Student: The target is a DUF1918 domain-containing protein from Actinomycetes, possibly just one domain of it: MKAQPGDWLIVERGDVDHHARRGRIEEVRGPDGTPPFVVQWSDSDHTVLVAPGPDAHVLTEAEATKSR

The starting binder is an antibody Fv: VH: QVQLVQSGAEVKKPGASVKVSCKASGYTFTNSFINWVRQAPGQGLEWMGLIYPAYGYTNYAQKLQGRVTMTTDTSTSTAYMELRSLRSDDTAVYYCARGGYTPYSDYWGQGTLVTVSS VL: DIQMTQSPSSLSASVGDRVTITCKASQNIRNILGWYQQKPGKAPKRLIYSADYLDSGVPSRFSGSGSGTEFTLTISNLQPEDFATYYCQQVYSTDFTFGQGTKLEIK

Modelled complex:
């Protein structure tokens, strides 16, 4: 998984009762674009360093805009 | 069900090294931050650093940079913290703590007393 | 890097009291702060993350507030089990510093 600032982290749940969580990647703290990422969650004013799991993926700003 | 079990107490001389282990169970080890925090007798908590096992990412407290190494063995779900060139002021209880997907420590090991004396 | 200063360093209070503990950061840390409780001989326990999000299983008499450089932990209707040492920690920067602690003692 690789990202740059301005990309989006999408955290998907395997549980059908939960919605995907979206966050803006503000910083990349790992080498060569790798995690962890500093993420501002779109559903709060909450910013945090995130260790993304297998239920997460990265979208570019263009990709995230298309998915609305 | 999340459990972190640390290695036993150690007595060391100044100049030696110590390696504390932290065996994790009850969660997906590789996708979680592990923090290391120490507490000298009668003192407050001091953050030492963290590791993110999935990517081998480490981040060490600036005052310990060059003396500390944090590693993991994913096959045994075990985290390690090694502190080198020990001094008497390194005497403390050493904790490992899980952060999960964030660095806010939610589950803590029982602590490991490391005593540094001549 | 970022210093976290708690006040007071210690206080005495009675069961049923309301107490407030303050944590000040040497620079803006947004809301990226946790609060922990520690009883003698025990590992710390997380109470609050992201300044004001109460952890699961923590009684609602605990609350957190603040952003930027000044944060508070408020404990209402103190219970005997609340007498402990409390720590704030910032996880905003690359050096995740704790405050020096506030010891809450029974009067």
């Amino acid at each position: 998984m690789k990202a740059q600032p301005g990309d989006w982290l999408i955290v998907e749940r395997g549980d059908v009762d939960h919605h995907a969580r979206r966050g803006r990647i503000e910083e990349v703290r790992g080498p060569d674009g790798t995690p962890p990422f500093v993420v501002q969650w779109s559903d709060s004013d909450h910013t945090v360093l995130v260790a993304p799991g297998p239920d997460a993926h990265v979208l570019t700003e263009a990709e995230a805009t298309k998915s609305r | 069900q999340v459990q972190l079990v640390q290695s036993g107490a150690e007595v060391k001389k100044p100049g030696a090294s110590v390696k504390v282990s932290c065996k994790a169970s009850g969660y997906t080890f590789t996708n979680s931050f592990i923090n290391w925090v120490r507490q000298a007798p009668g003192q407050g908590l001091e953050w030492m650093g963290l590791i993110y096992p999935a990517y081998g990412y480490t981040n060490y407290a600036q005052k310990l940079q060059g003396r500390v190494t944090m590693t993991t063995d994913t096959s045994t779900s075990t985290a390690y913290m090694e502190l080198r060139s020990l001094r008497s002021d390194d005497t403390a209880v050493y904790y490992c703590a899980r952060g999960g997907y964030t660095p806010y420590s939610d589950y803590w090991g029982q602590g490991t007393l490391v005593t540094v004396s001549s | 890097d970022i210093q976290m200063t708690q006040s007071p360093s210690s206080l005495s209070a009675s069961v049923g009291d309301r107490v407030t503990i303050t944590c000040k950061a040497s620079q803006n840390i947004r809301n990226i702060l946790g609060w922990y409780q520690q009883k003698p001989g025990k590992a710390p326990k997380r109470l609050i993350y992201s300044a004001d999000y109460l952890d699961s299983g923590v009684p609602s008499r605990f609350s957190g507030s603040g952003s930027g450089t000044e944060f508070t932990l408020t404990i209402s209707n103190l219970q005997p089990e609340d007498f402990a040492t409390y720590y704030c920690q910032q996880v905003y920067s690359t050096d995740f510093t704790f405050g020096q602690g506030t010891k809450l003692e029974i009067k």

Where does it sit?

Tutor: Along the target's strand from T47 to V50 and the proline-rich loops nearby. All structures and binding effects here are computed predictions, not measurements. Numbering runs sequentially along each chain.

Student: Heavy F33 rests on target P36, L49, V50 and A51, and light I32 on T47. With heavy F to L at position 33 and light I to H at position 32, is binding tightened or loosened?

Tutor: Loosened, by the look of the prediction, and no reliable pose emerges. Leucine may underfill that hydrophobic patch, though the polar histidine could also contribute.

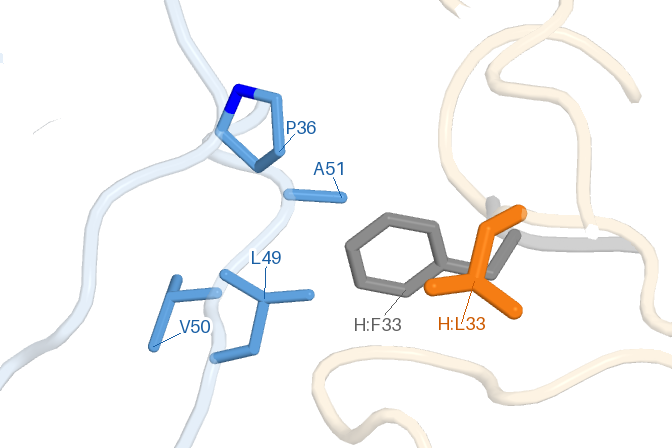
Heavy F to L at position 33, overlaid on the earlier pose, with the old side chain gray, the new orange, and target P36, L49, V50 and A51 blue. The close-ups each come from a single predicted structure, whose polar contacts are dashed; only those that persist from model to model count as bonds in the text.

Student: Heavy Y55 touches target T34 and P35 and hydrogen-bonds to M1's backbone; light N31 bonds to D45's backbone. Does heavy Y to L at position 55 with light N to D at position 31 bind more tightly or loosely?

Tutor: Far more loosely, as modelled, with no dependable placement. Leucine lacks the hydroxyl, and aspartate may repel target D45.

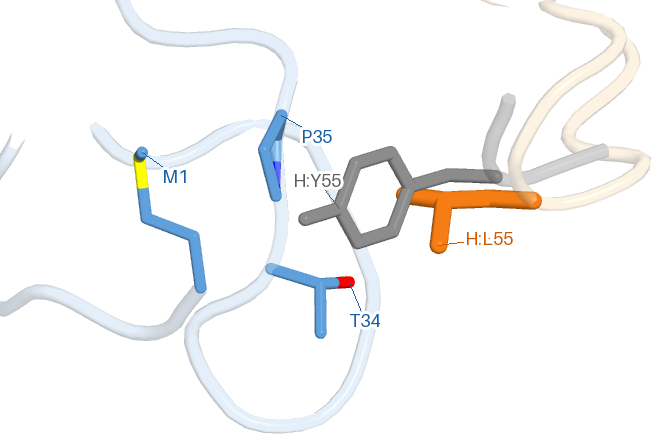
Heavy Y to L at position 55, beside target M1, T34 and P35.

Student: Heavy N31 touches target G53, heavy S32 has no steady contact, and light I32 meets T47. Do heavy N to Y at position 31, heavy S to A at position 32 and light I to F at position 32 make a weaker or stronger partner?

Tutor: Stronger, the prediction suggests, and this becomes the working design. Heavy Y31 covers target G53 and P54, light F32 spans V38, T47 and V48, and heavy A32 stays uninvolved. Light D52 gains a hydrogen bond to target H46, while heavy Y104 eases off V48. The rings plausibly bury more surface, but no substitution is isolated.

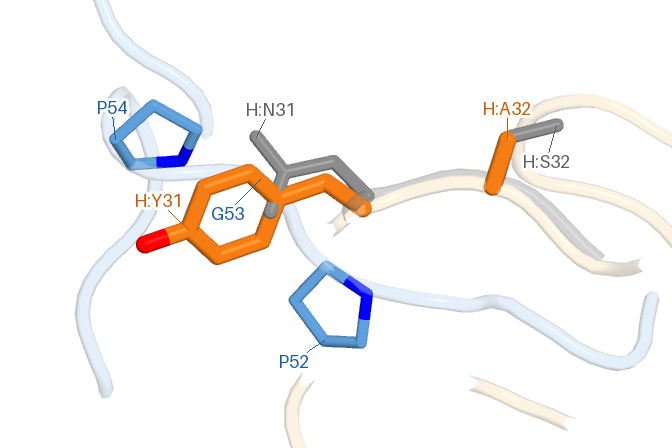
Heavy N to Y at position 31 and S to A at position 32, near target P52, G53 and P54.

Student: Heavy Y52 contacts target P35, P36, A51 and P52. It hydrogen-bonds to P52's backbone, as heavy Y55 does to M1's, and heavy Y101 pairs backbones with A51. Is a variant with heavy Y to F at positions 52 and 55 and Y to L at position 101 worse?

Tutor: Yes, predicted far worse, without a trustworthy pose. Removing two hydroxyls probably costs anchors to the target's backbone; the leucine's share is unclear.

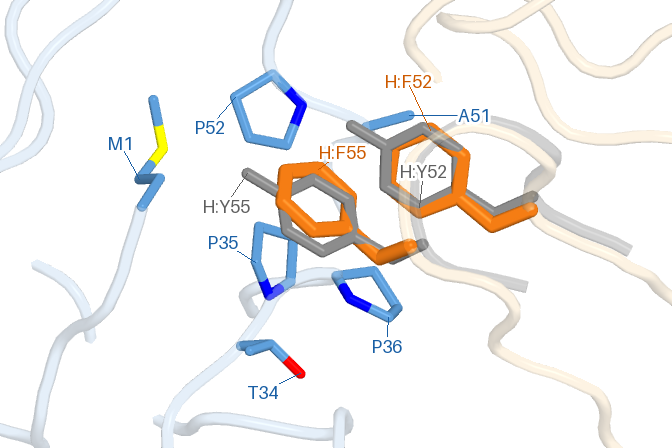
Heavy Y to F at positions 52 and 55, around target M1, P35, P36 and P52.

Student: Heavy Y31 covers target G53 and P54, light F32 spans V38, T47 and V48, and light S50 meets H46. Following heavy Y to S at position 31, light F to Y at position 32 and light S to T at position 50, how does binding compare?

Tutor: It is computed to be much worse, with placement uncertain. Serine may uncover the loop, and the added hydroxyl or methyl may crowd the light chain's contacts.

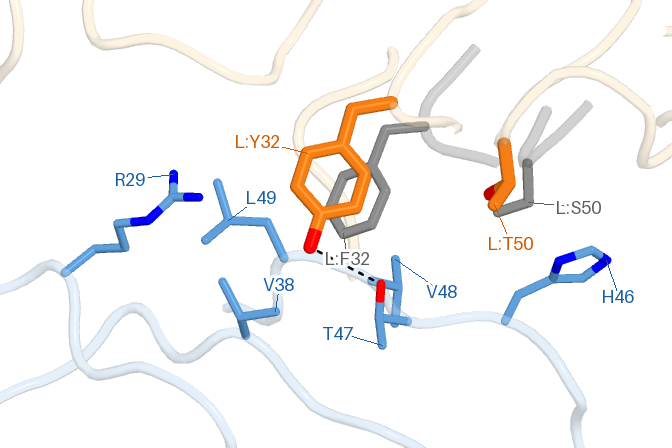
Light F to Y at position 32 and S to T at position 50, near target V38, H46, T47 and V48.

Student: Heavy Y52 bonds to target P52, light R30 forms a salt bridge with E26 and bonds to T47, and light N31 now touches H46. Does heavy Y to F at position 52, with light R to N at position 30 and N to G at position 31, improve binding?

Tutor: No, predicted binding falls sharply, and no pose is convincing. Losing both hydroxyl and positive charge is a likely cause.

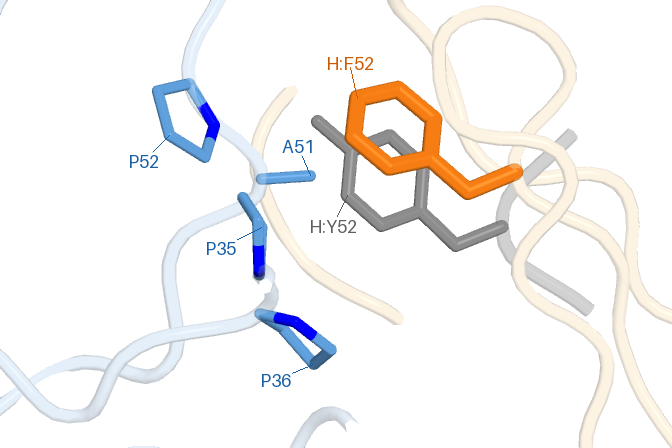
Heavy Y to F at position 52, among target P35, P36, A51 and P52.

Student: Light S50 touches target H46, and light D52 hydrogen-bonds to it. With light S to Y at position 50 and D to H at position 52, does binding tighten or loosen?

Tutor: It loosens in the model. Light Y50 meets target V48 instead, and light H52 only grazes H46. Heavy Y101 gains contact with target V50, apparently too little to repay the lost hold on H46.

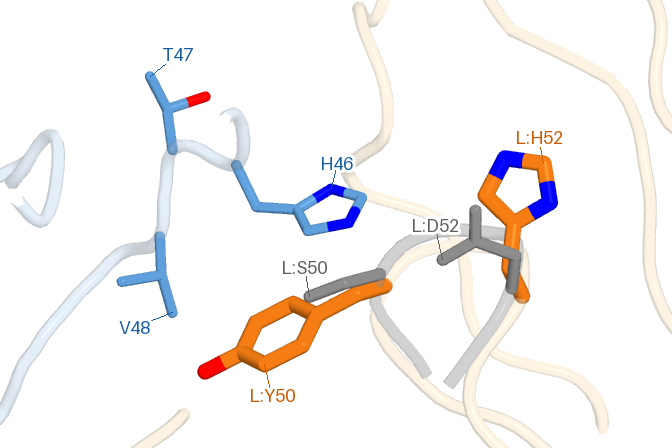
Light S to Y at position 50 and D to H at position 52, beside target H46, T47 and V48.

Student: Light F32 covers target V38, T47 and V48; heavy S105 and light D95 lack steady contacts. Does heavy S to A at position 105, with light F to A at position 32 and D to T at position 95, bind more tightly or loosely?

Tutor: Neither; predicted binding is similar, so the working design stays. Light A32 just brushes target T47, and light R30 stops packing there, but light S93 and T94 engage R29, perhaps compensating.

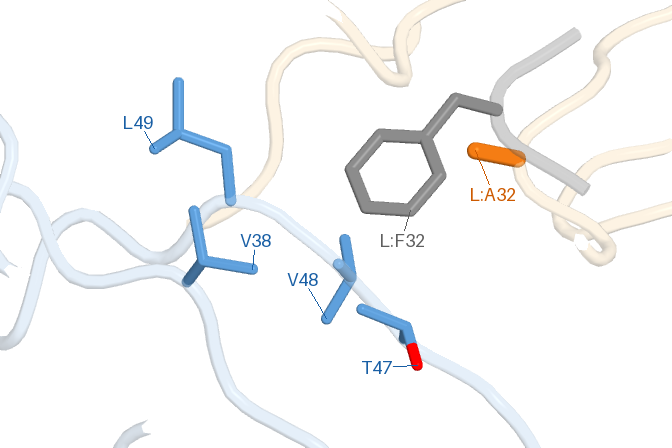
Light F to A at position 32, facing target V38, T47, V48 and L49.

Student: Heavy Y101 pairs backbones with target A51, and light F32 still covers V38, T47 and V48. Do heavy Y to F at position 101 and light F to V at position 32 make a weaker or stronger partner?

Tutor: Stronger, as predicted, and both enter the working design. Heavy F101 keeps the backbone bond and nestles against target V11, W41, V50 and A51. Light V32 skims target T47 and light D52 loses its H46 bond, while light S93 and T94 engage R29. A ring without a hydroxyl probably suits that hydrophobic patch, though the substitutions cannot be credited separately.

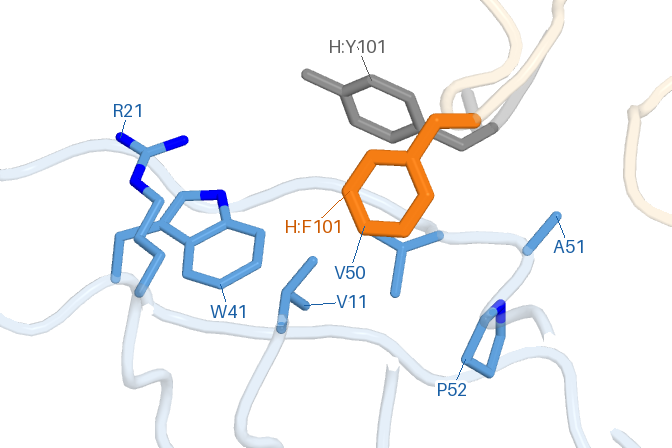
Heavy Y to F at position 101, against target V11, W41, V50 and A51.

Student: Heavy Y55 holds target M1, T34 and P35, while heavy Y104 grazes V48. Is heavy Y to D at position 55 with Y to G at position 104 worse?

Tutor: Yes, far worse in the prediction, and the pose changes. Heavy D55 brushes target K66, and heavy G104's backbone bonds to E63. Losing both rings may undermine the original seating.

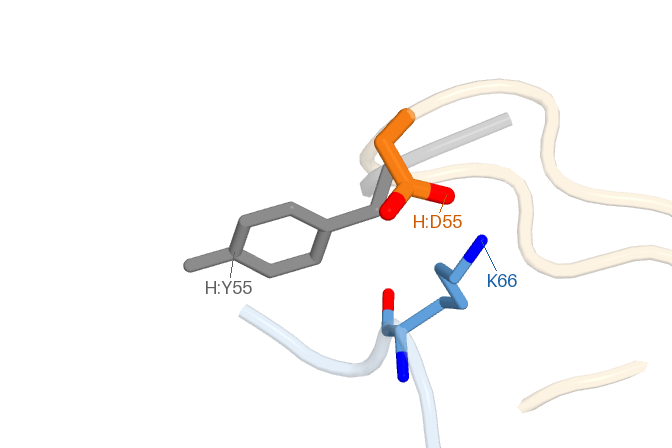
Heavy Y to D at position 55, near target K66, with the old binder overlaid on the new pose.

Student: Heavy F33 sits on target P36 and L49 through A51, with heavy Y104 near V48. Following heavy F to Y at position 33 and Y to V at position 104, how does binding compare?

Tutor: It is expected to be much worse, and the pose is unresolved. A hydroxyl may fit that nonpolar patch poorly, or valine may reshape the binder's loop.

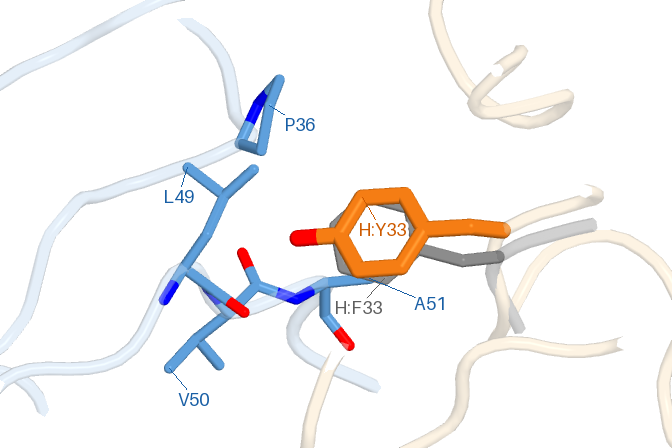
Heavy F to Y at position 33, beside target P36, L49, V50 and A51.

Student: Heavy Y31 covers target G53 and P54, light N31 meets H46, and light V32 skims T47. Does heavy Y to S at position 31, with light N to S at position 31 and V to L at position 32, improve binding?

Tutor: No, modelled binding is far worse. Light L32 reaches target T47 and V48, but both serines make only glancing contact. Light R30 loses its packing on target T47, and light S93 and T94 release R29. The serines seem too short to maintain coverage.

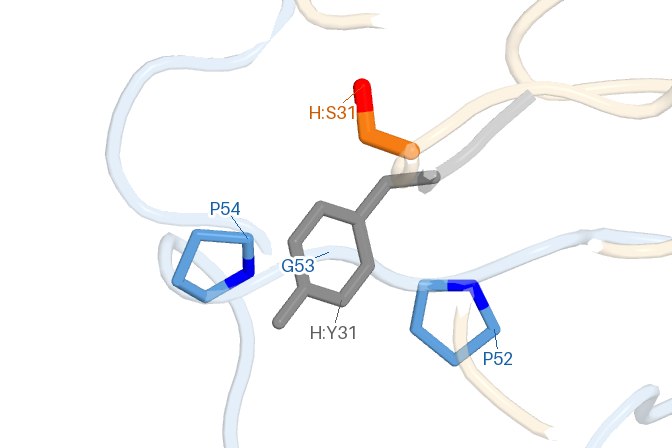
Heavy Y to S at position 31, near target P52, G53 and P54.

Student: Take heavy Y31 and light N31 again, plus heavy Y55 on target M1, T34 and P35. With heavy Y to N at positions 31 and 55 and light N to S at position 31, is binding tightened or loosened?

Tutor: Greatly loosened, by prediction. Both residues at position 31 hardly reach the target. Heavy N55 hydrogen-bonds to target T34 and P35, and heavy F101 gains P52, but other contacts with R29, G30 and P36 disappear. The new bonds seemingly cannot replace broad ring packing.

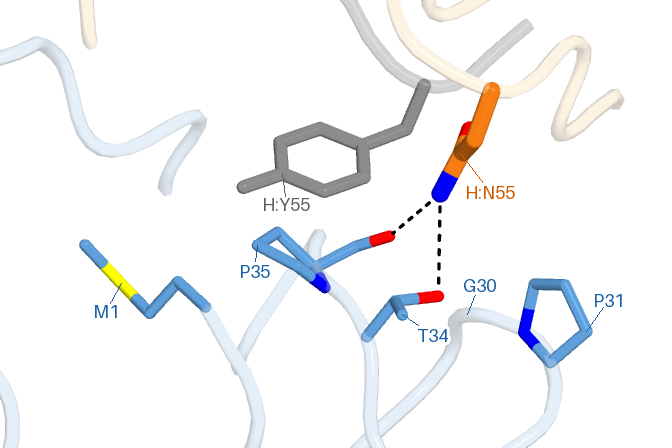
Heavy Y to N at position 55, near target M1, T34 and P35.

Student: Heavy F33 and Y52 share target P36 and A51, and light T94 touches R29. Do heavy F to W at position 33, heavy Y to W at position 52 and light T to I at position 94 make a weaker or stronger partner?

Tutor: Much weaker, the model suggests, with no credible pose. Two neighbouring tryptophans may be too bulky.

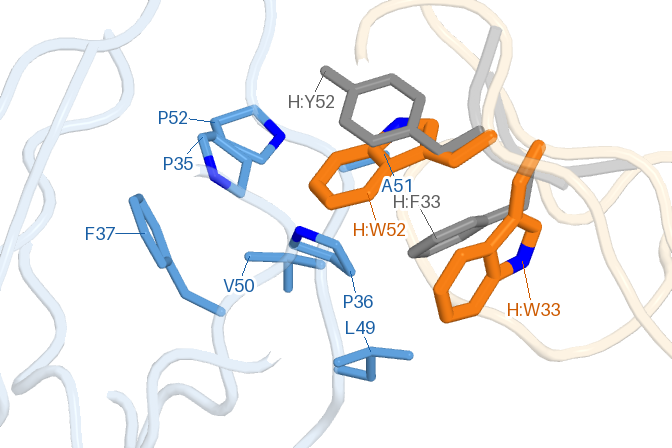
Heavy F to W at position 33 and Y to W at position 52, overlaid on the earlier pose by target P35, P36, L49 and P52.

Student: Heavy Y55 bonds to target M1, light R30 pairs with E26, and light N31 meets H46. Does heavy Y to N at position 55, with light R to K at position 30 and N to S at position 31, bind more tightly or loosely?

Tutor: Far more loosely, as computed. Light K30 contacts target Q40, D45 and T47 but misses E26, so charge alone may not suffice. Heavy N55 again bonds to target T34 and P35, while heavy Y52 loses its P52 bond and the light chain's hold on H46 thins.

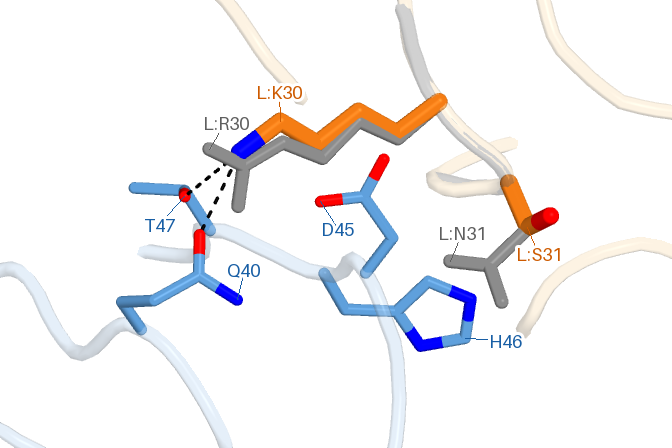
Light R to K at position 30 and N to S at position 31, by target Q40, D45, H46 and T47, with the old binder overlaid on the new pose.

Student: Heavy Y52 lies among the target's prolines, light R30 pairs with E26, and light T94 touches R29. Is heavy Y to R at position 52, with light R to H at position 30 and T to A at position 94, worse?

Tutor: Yes, predicted far worse, with no settled placement. Arginine probably fits prolines less well than a ring does, and the shorter, mostly neutral histidine is unlikely to keep the salt bridge.

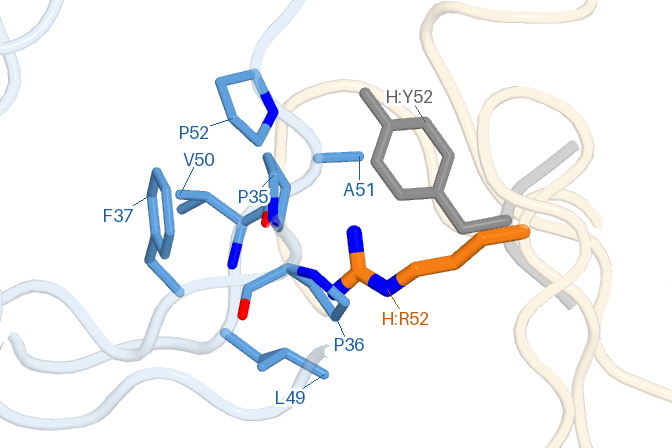
Heavy Y to R at position 52, overlaid on the earlier pose by target P35, P36, A51 and P52.

Student: Which design is best overall?

Tutor: The one carrying heavy Y31, A32 and F101 with light V32: VH: QVQLVQSGAEVKKPGASVKVSCKASGYTFTYAFINWVRQAPGQGLEWMGLIYPAYGYTNYAQKLQGRVTMTTDTSTSTAYMELRSLRSDDTAVYYCARGGFTPYSDYWGQGTLVTVSS VL: DIQMTQSPSSLSASVGDRVTITCKASQNIRNVLGWYQQKPGKAPKRLIYSADYLDSGVPSRFSGSGSGTEFTLTISNLQPEDFATYYCQQVYSTDFTFGQGTKLEIK

Its predicted binding is far better than the starting design's, with moderate confidence in the interface.

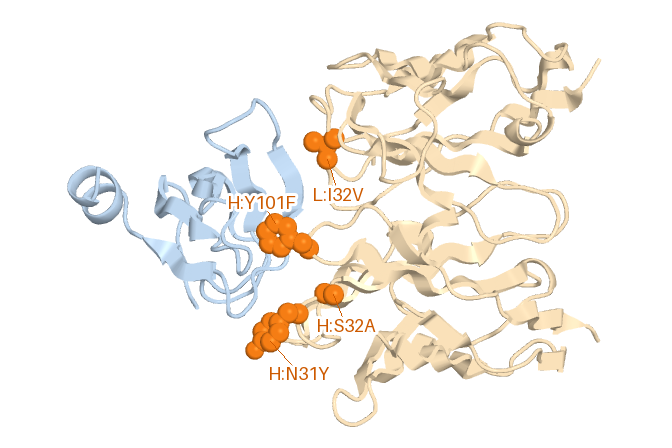
The final complex, with the target pale blue, the binder pale orange and the changed side chains as orange spheres.

Student: What does this target want from a binder?

Tutor: The predictions favor heavy-chain rings on its nonpolar surfaces: Y31 over target G53 and P54, F33 on P36 and L49 through A51, and F101 against V11, W41 and V50. At heavy 52 and 55 they favor tyrosines, which combine proline packing with hydrogen bonds to the target's backbone.

On the light chain they favor R30 paired with target E26, N31 and S50 beside H46, and positions 92 to 94 around R29. Light 32 need not be aromatic. Because substitutions come in groups, each preference is an inference, but the predictions argue against resizing heavy F33, replacing heavy Y31, Y52 or Y55, or giving up light R30 or N31.